Designing a nanobody against an archaeal ankyrin repeat domain-containing protein

Target, the ankyrin repeat protein: MGKARLSEESLRKNILTFSSTGERERFESSMHDYLLSVGNAADLSMPLSTHDPRTPLLCAIAANSETFTKRLLELGVKPTKTELANAALNPRIRKILEARGFAFPR

Starting nanobody, numbered sequentially rather than by an antibody scheme: QVQLQESGGGLEQAGDSLRLSCAASGLTVSNFVMGWFRQAPGKEREFVAYISPGDDDTYYTNSVKGRFTISRDNAKNTVYLQMNSLKPEDTAVYYCARVLFIDLDRGRFGFAYWGQGTQVTVSS

Predicted complex (target, then binder):
Amino acid sequence: MGKARLSEESLRKNILTFSSTGERERFESSMHDYLLSVGNAADLSMPLSTHDPRTPLLCAIAANSETFTKRLLELGVKPTKTELANAALNPRIRKILEARGFAFPR
Amino acid sequence: QVQLQESGGGLEQAGDSLRLSCAASGLTVSNFVMGWFRQAPGKEREFVAYISPGDDDTYYTNSVKGRFTISRDNAKNTVYLQMNSLKPEDTAVYYCARVLFIDLDRGRFGFAYWGQGTQVTVSS
């Protein structure tokens, strides 16, 4: 028995929405499914929408998702200065970046 | 549904103290960067203070350092702004917000949610 998968567009919208609401479980479910269809670092480094500057990594940081912060880094996403600054504001997320040798902007 | 409700504004004399409250529903304030912003008549909304999740590090605009303190009470899901040594220049509508991210490229904040604001008026 199979269920229809959400489109990539719908997953991008859900990722943005649940990052904003802070509904971490819903965020992580959407991100899990998104990574099944988009798994390369170049695409994962781009904003999720033309009207919203947030990338998958920034959304994971804002949603307090340690799981997907780690996963995106493992997939080769390189944090921008903006993403590093936001990661530094959450001690648990900060430690993930520190463990991988990243420095934080002032 | 996320709601942020500011309260505690009023009319004060210079040198007085006032505490603003921001009660949140639909959002756990201890998990996110929460901030206070203000907008004086005829001016753009400006940053006042934010508090980080986890270790509760605090950050302030220069004009309020040493006078204002941001804090939160996780049991009440409420963020506070304690304003001491009030000045007429502090007169503004004060807004509570969930800060979604800091955008270093544009030098500004991204916000998910705002309150409706509470008026603080300080007479000389």

All structures and outcomes here are computed, not measured in experiments.

The first round makes G54N+F101L in the binder. Gly54 in CDR2 has no steady contact, while Phe101 in CDR3 rests against target Pro53, Arg54 and Leu58. This binder is predicted to engage the target far less tightly than the starting design. No reliable pose emerges. Losing the aromatic ring may be responsible, but neither replacement is tested alone.

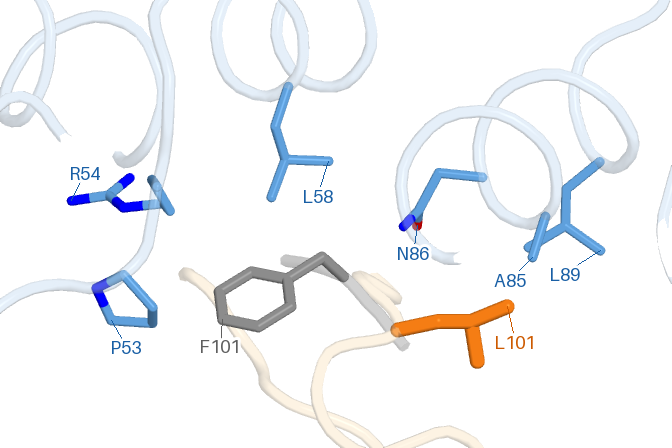
F101L, with the old side chain gray, the new one orange, and target residues including Pro53, Arg54 and Leu58 blue. The close-ups each come from a single predicted structure, whose polar contacts are dashed; the text counts only contacts that most of the models share.

Round two tries P53A+G54S+D55G+D56G in CDR2. Binder Pro53 touches target Asn90 and Asp55 touches target Pro91; the others lack steady partners. Predicted binding is about the same, so the start stays. Ala53 keeps its contact and adds a backbone hydrogen bond with target Leu89, while Ser54 largely takes over Pro91. Added loop flexibility may offset these gains.

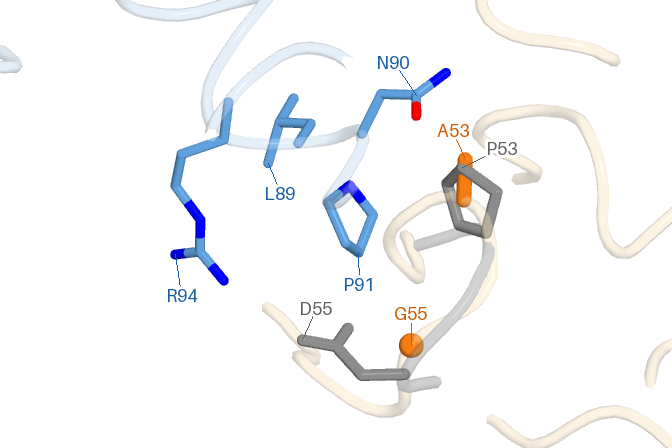
P53A+D55G beside target Leu89, Asn90 and Pro91.

Round three tries Y50H+L100F. Tyr50 in CDR2 lies against target Leu89, and Leu100 in CDR3 against target Ser20 and Arg54. In this model, the pair leaves the nanobody far worse at binding. His50 loses Leu89 and Phe100 retains only Arg54, suggesting a poorer fit at both sites.

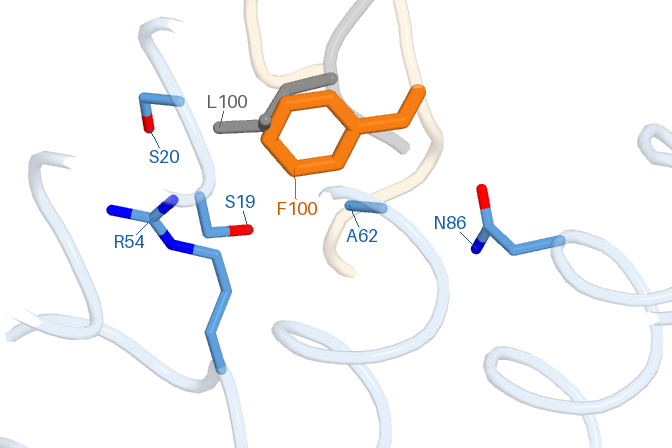
L100F near target Ser20 and Arg54.

Round four makes F101W, enlarging the ring that meets target Pro53, Arg54 and Leu58. The binder bearing it is predicted to engage more tightly and becomes the best design so far. Trp101 keeps the same partners, probably covering their nonpolar surfaces more fully. Elsewhere some packing is lost, but binder Ser52 reaches target Leu89 and binder Asp105 forms a salt bridge with target Lys81.

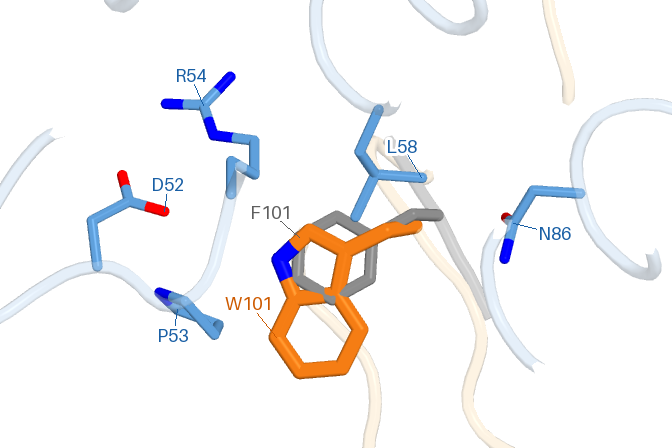
F101W beside target Pro53, Arg54 and Leu58.

Round five tries N31D in CDR1, where the Asn31 backbone hydrogen-bonds to target Asn64. Its computed binding is probably indistinguishable from the best design so far, and it is set aside. The bond persists, presumably because it needs no particular side chain. A new salt bridge from binder Asp55 to target Arg94 brings no evident benefit.

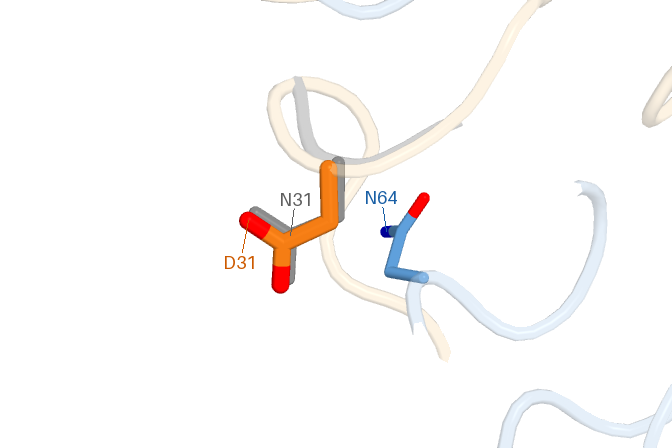
N31D next to target Asn64.

Round six, W101H+D105Y, changes the ring on target Pro53, Arg54 and Leu58 and the charge paired with target Lys81. Modelled binding appears far worse, with no dependable pose. Histidine is smaller and more polar than tryptophan, and tyrosine cannot form the salt bridge; either could matter.

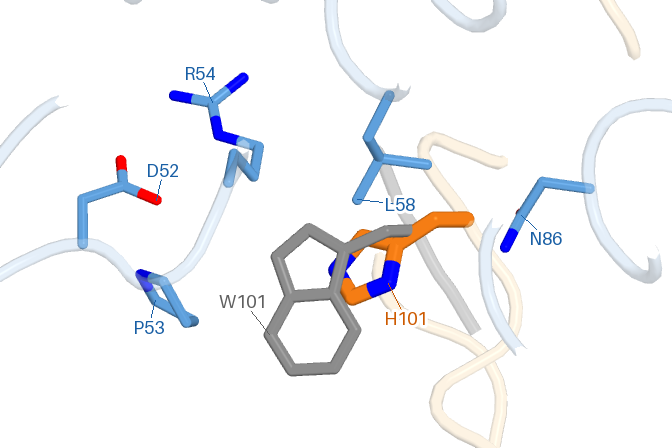
W101H with target Pro53, Arg54 and Leu58.

Round seven makes L100Q, where leucine now contacts target Ser20. This binder is expected to hold far less tightly than the best design so far. It cannot be placed with confidence, but a polar amide plausibly pays a penalty for leaving water here.

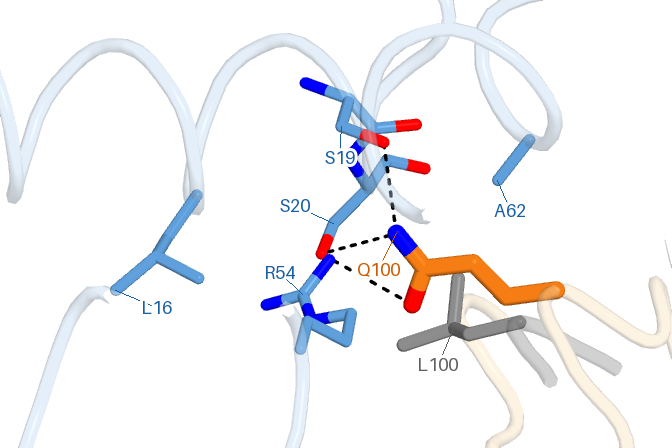
L100Q near target Ser19, Ser20 and Arg54.

Round eight combines S52D+G54D+D103P+Y113T. Binder Ser52 touches target Leu89, Gly54 has no steady partner, Asp103 grazes target Thr82, and Tyr113 leans on target Thr21. The prediction flags much looser binding and yields no trustworthy pose. Charge beside a leucine, a proline constraining CDR3 or the lost ring could each contribute.

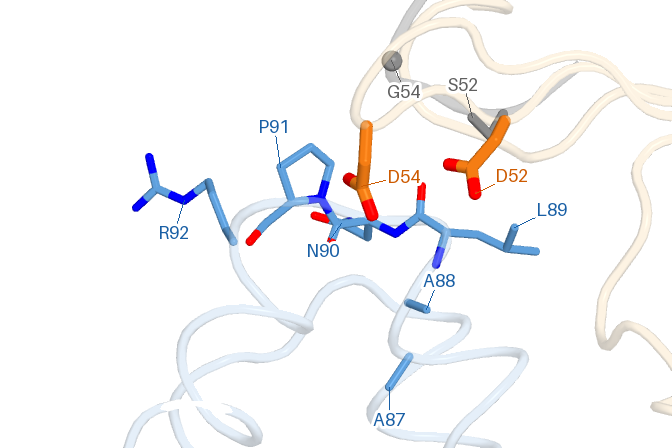
G54D+S52D laid onto the earlier design's pose, near target Leu89, Asn90 and Pro91.

Round nine, Y50F, removes the hydroxyl from the ring against target Leu89. In this model, the nanobody appears worse at binding. Phe50 has no steady contact, and hydrogen bonds to target Asn64 and Ser20 disappear elsewhere. Since histidine also lost Leu89, tyrosine's full length and hydroxyl may help seat the ring.

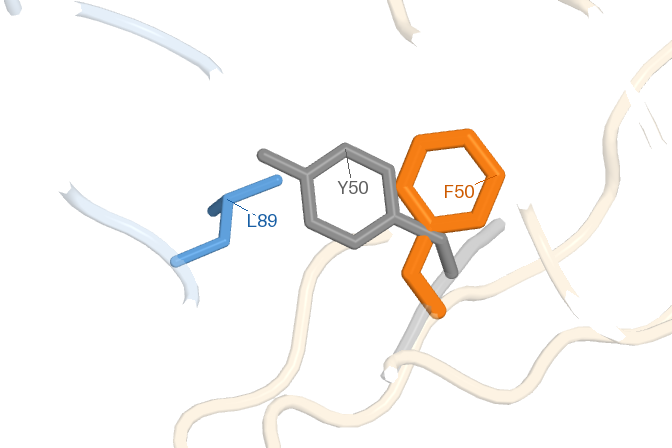
Y50F beside target Leu89.

Round ten tries N31S, again where the binder backbone bonds to target Asn64. This variant is predicted to engage about as tightly as the best design so far and is not kept. Ser31 preserves the bond, supporting the idea that the side chain matters little.

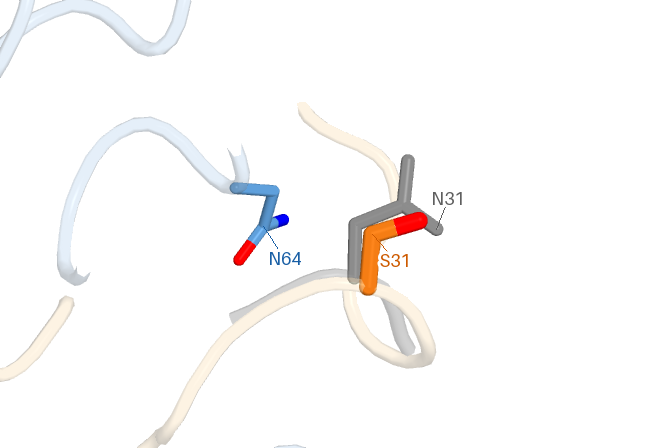
N31S next to target Asn64.

Round eleven tests L100F alone, replacing the leucine on target Ser20. Predicted binding is far looser. Phe100 touches target Ser19, Ser20, Arg54, Cys59 and Ala62, yet binder Asn31 and Ser52 lose their contacts. The bulky ring may wedge neighboring loops out of position, so touching more need not mean fitting better.

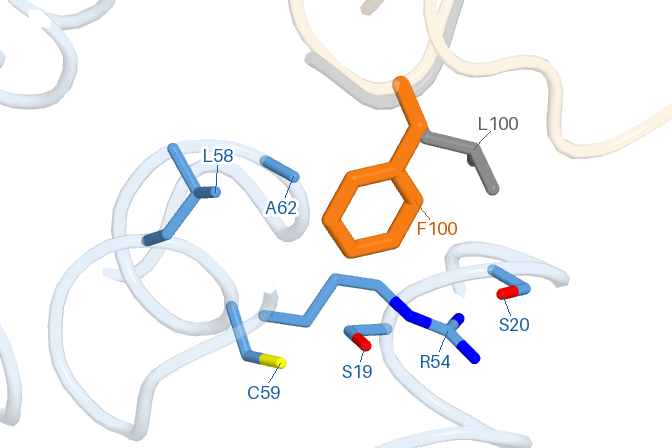
L100F among target Ser19, Ser20, Arg54, Cys59 and Ala62.

Round twelve combines N31I+R98K+L100I+Y113W. Arg98 in CDR3 hydrogen-bonds to the backbone of target Ser19, Ser20 and Ala62, while binder Asn31, Leu100 and Tyr113 meet target Asn64, Ser20 and Thr21 respectively. Modelled binding appears no better or worse, and the set is dropped. Lys98, also a positive donor, keeps those bonds, and Ile100 touches target Ser20 and Arg54. Ile31 loses its bond and Trp113 its contact, so gains and losses may cancel.

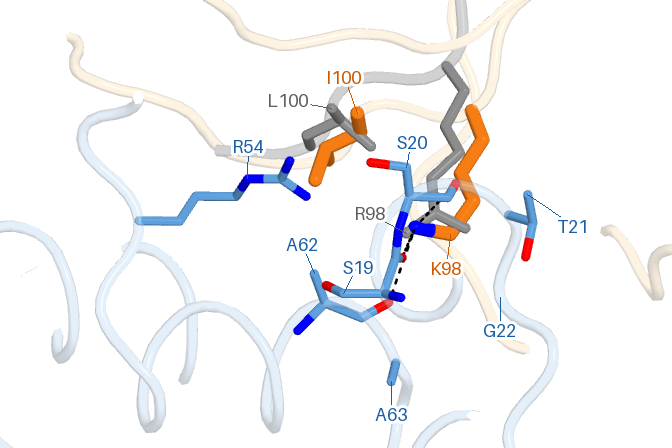
R98K+L100I with target Ser19, Ser20, Arg54 and Ala62.

Round thirteen makes D103L in CDR3, where aspartate only brushes target Thr82. The binder is predicted to engage far less tightly. Leu103 is equally peripheral, so its own contacts do not explain this. The salt bridge from binder Asp105 to target Lys81 disappears, hinting that Asp103 helps shape the loop.

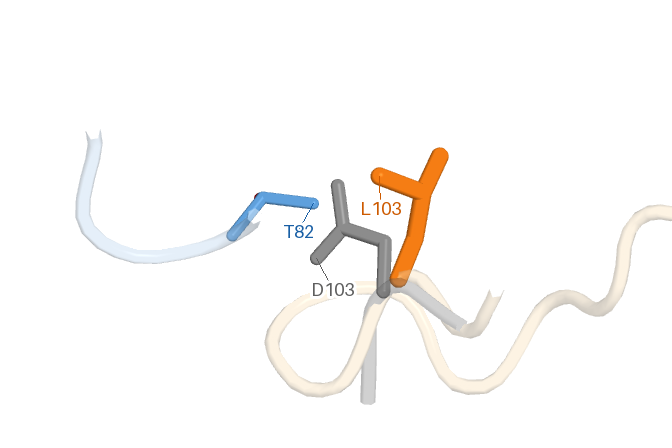
D103L beside target Thr82.

Round fourteen tries L100M at the contact with target Ser20. The prediction flags it as looser than the best design so far. Met100 keeps Ser20 and adds target Arg54, but its longer, more flexible chain may cost more to hold in place.

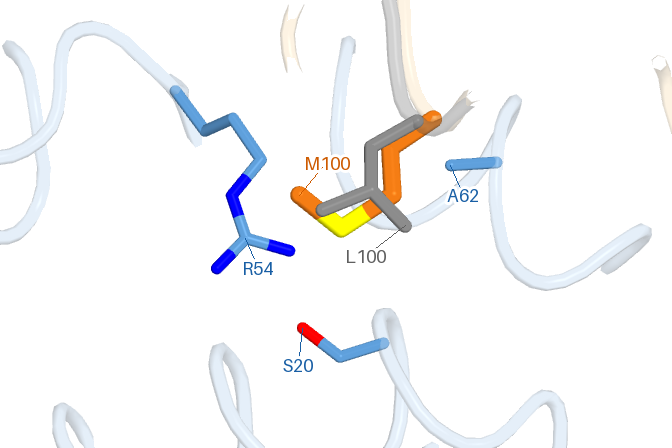
L100M near target Ser20, Arg54 and Ala62.

Round fifteen combines N31D+F32Y+P53A+L100V. Binder Asn31 bonds to target Asn64, Phe32 in CDR1 covers target Gly22, binder Pro53 grazes target Leu89, and Leu100 meets target Ser20. In this model, binding appears better, and all four join F101W. Asp31 and Val100 retain their contacts, and Ala53 touches target Asn90. Binder Tyr32, Ala53 and Tyr113 gain hydrogen bonds to the backbone of target Gly22, Leu89 and Thr21 respectively. Alanine supplies the backbone NH that proline lacks, and valine may ease crowding, though no single replacement can take the credit.

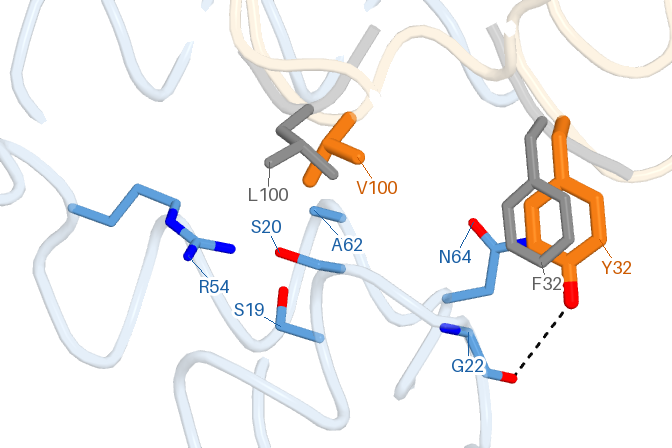
L100V+F32Y with target Ser20, Gly22 and Arg54.

Round sixteen tries D57I+I102V. Asp57 in CDR2 has no steady contact, and Ile102 in CDR3 hydrogen-bonds through its backbone to target Asn86. This binder is predicted to engage more tightly than the best design so far, and both replacements stay. Val102 keeps the bond, Ile57 skims target Ala88 and Arg94, and binder Tyr32 loses its bond to target Gly22. These contacts do not explain the gain.

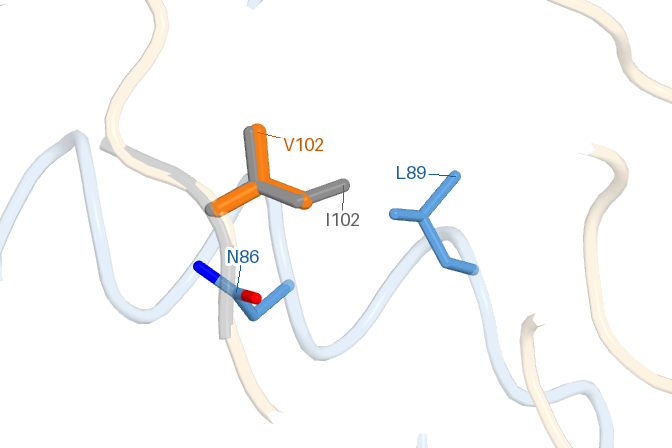
I102V beside target Asn86 and Leu89.

The best design overall carries N31D+F32Y+P53A+D57I+L100V+F101W+I102V and is predicted to bind far better than the start, with a confidently modelled interface.

Its sequence: QVQLQESGGGLEQAGDSLRLSCAASGLTVSDYVMGWFRQAPGKEREFVAYISAGDDITYYTNSVKGRFTISRDNAKNTVYLQMNSLKPEDTAVYYCARVVWVDLDRGRFGFAYWGQGTQVTVSS

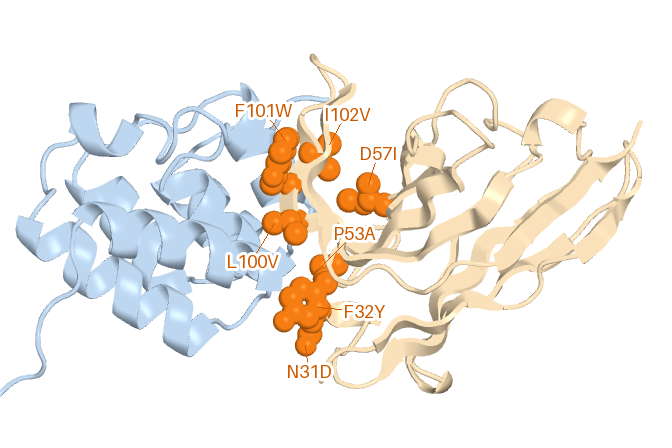
The whole final complex, with the target pale blue, the binder pale orange, and side chains that differ from the start as orange spheres.

Against this target, the predictions favor an interface carried by CDR3: a large aromatic at 101 against target Pro53, Arg54 and Leu58, a compact branched nonpolar residue at 100 against target Ser20, and a positive hydrogen-bond donor at 98. Binder Asp105 pairs with target Lys81, and Tyr113 holds target Thr21. Around target Leu89, they favor binder Val33, Tyr50, Ser52 and Ala53, with Asp55 reaching target Arg94. Binder positions 31 and 102 bond through their backbones and allow some variation. The predictions argue against bulky, long or polar residues at 100, removing the Tyr50 hydroxyl, and replacing Asp103 with leucine; less certainly, they also disfavor smaller side chains at 101.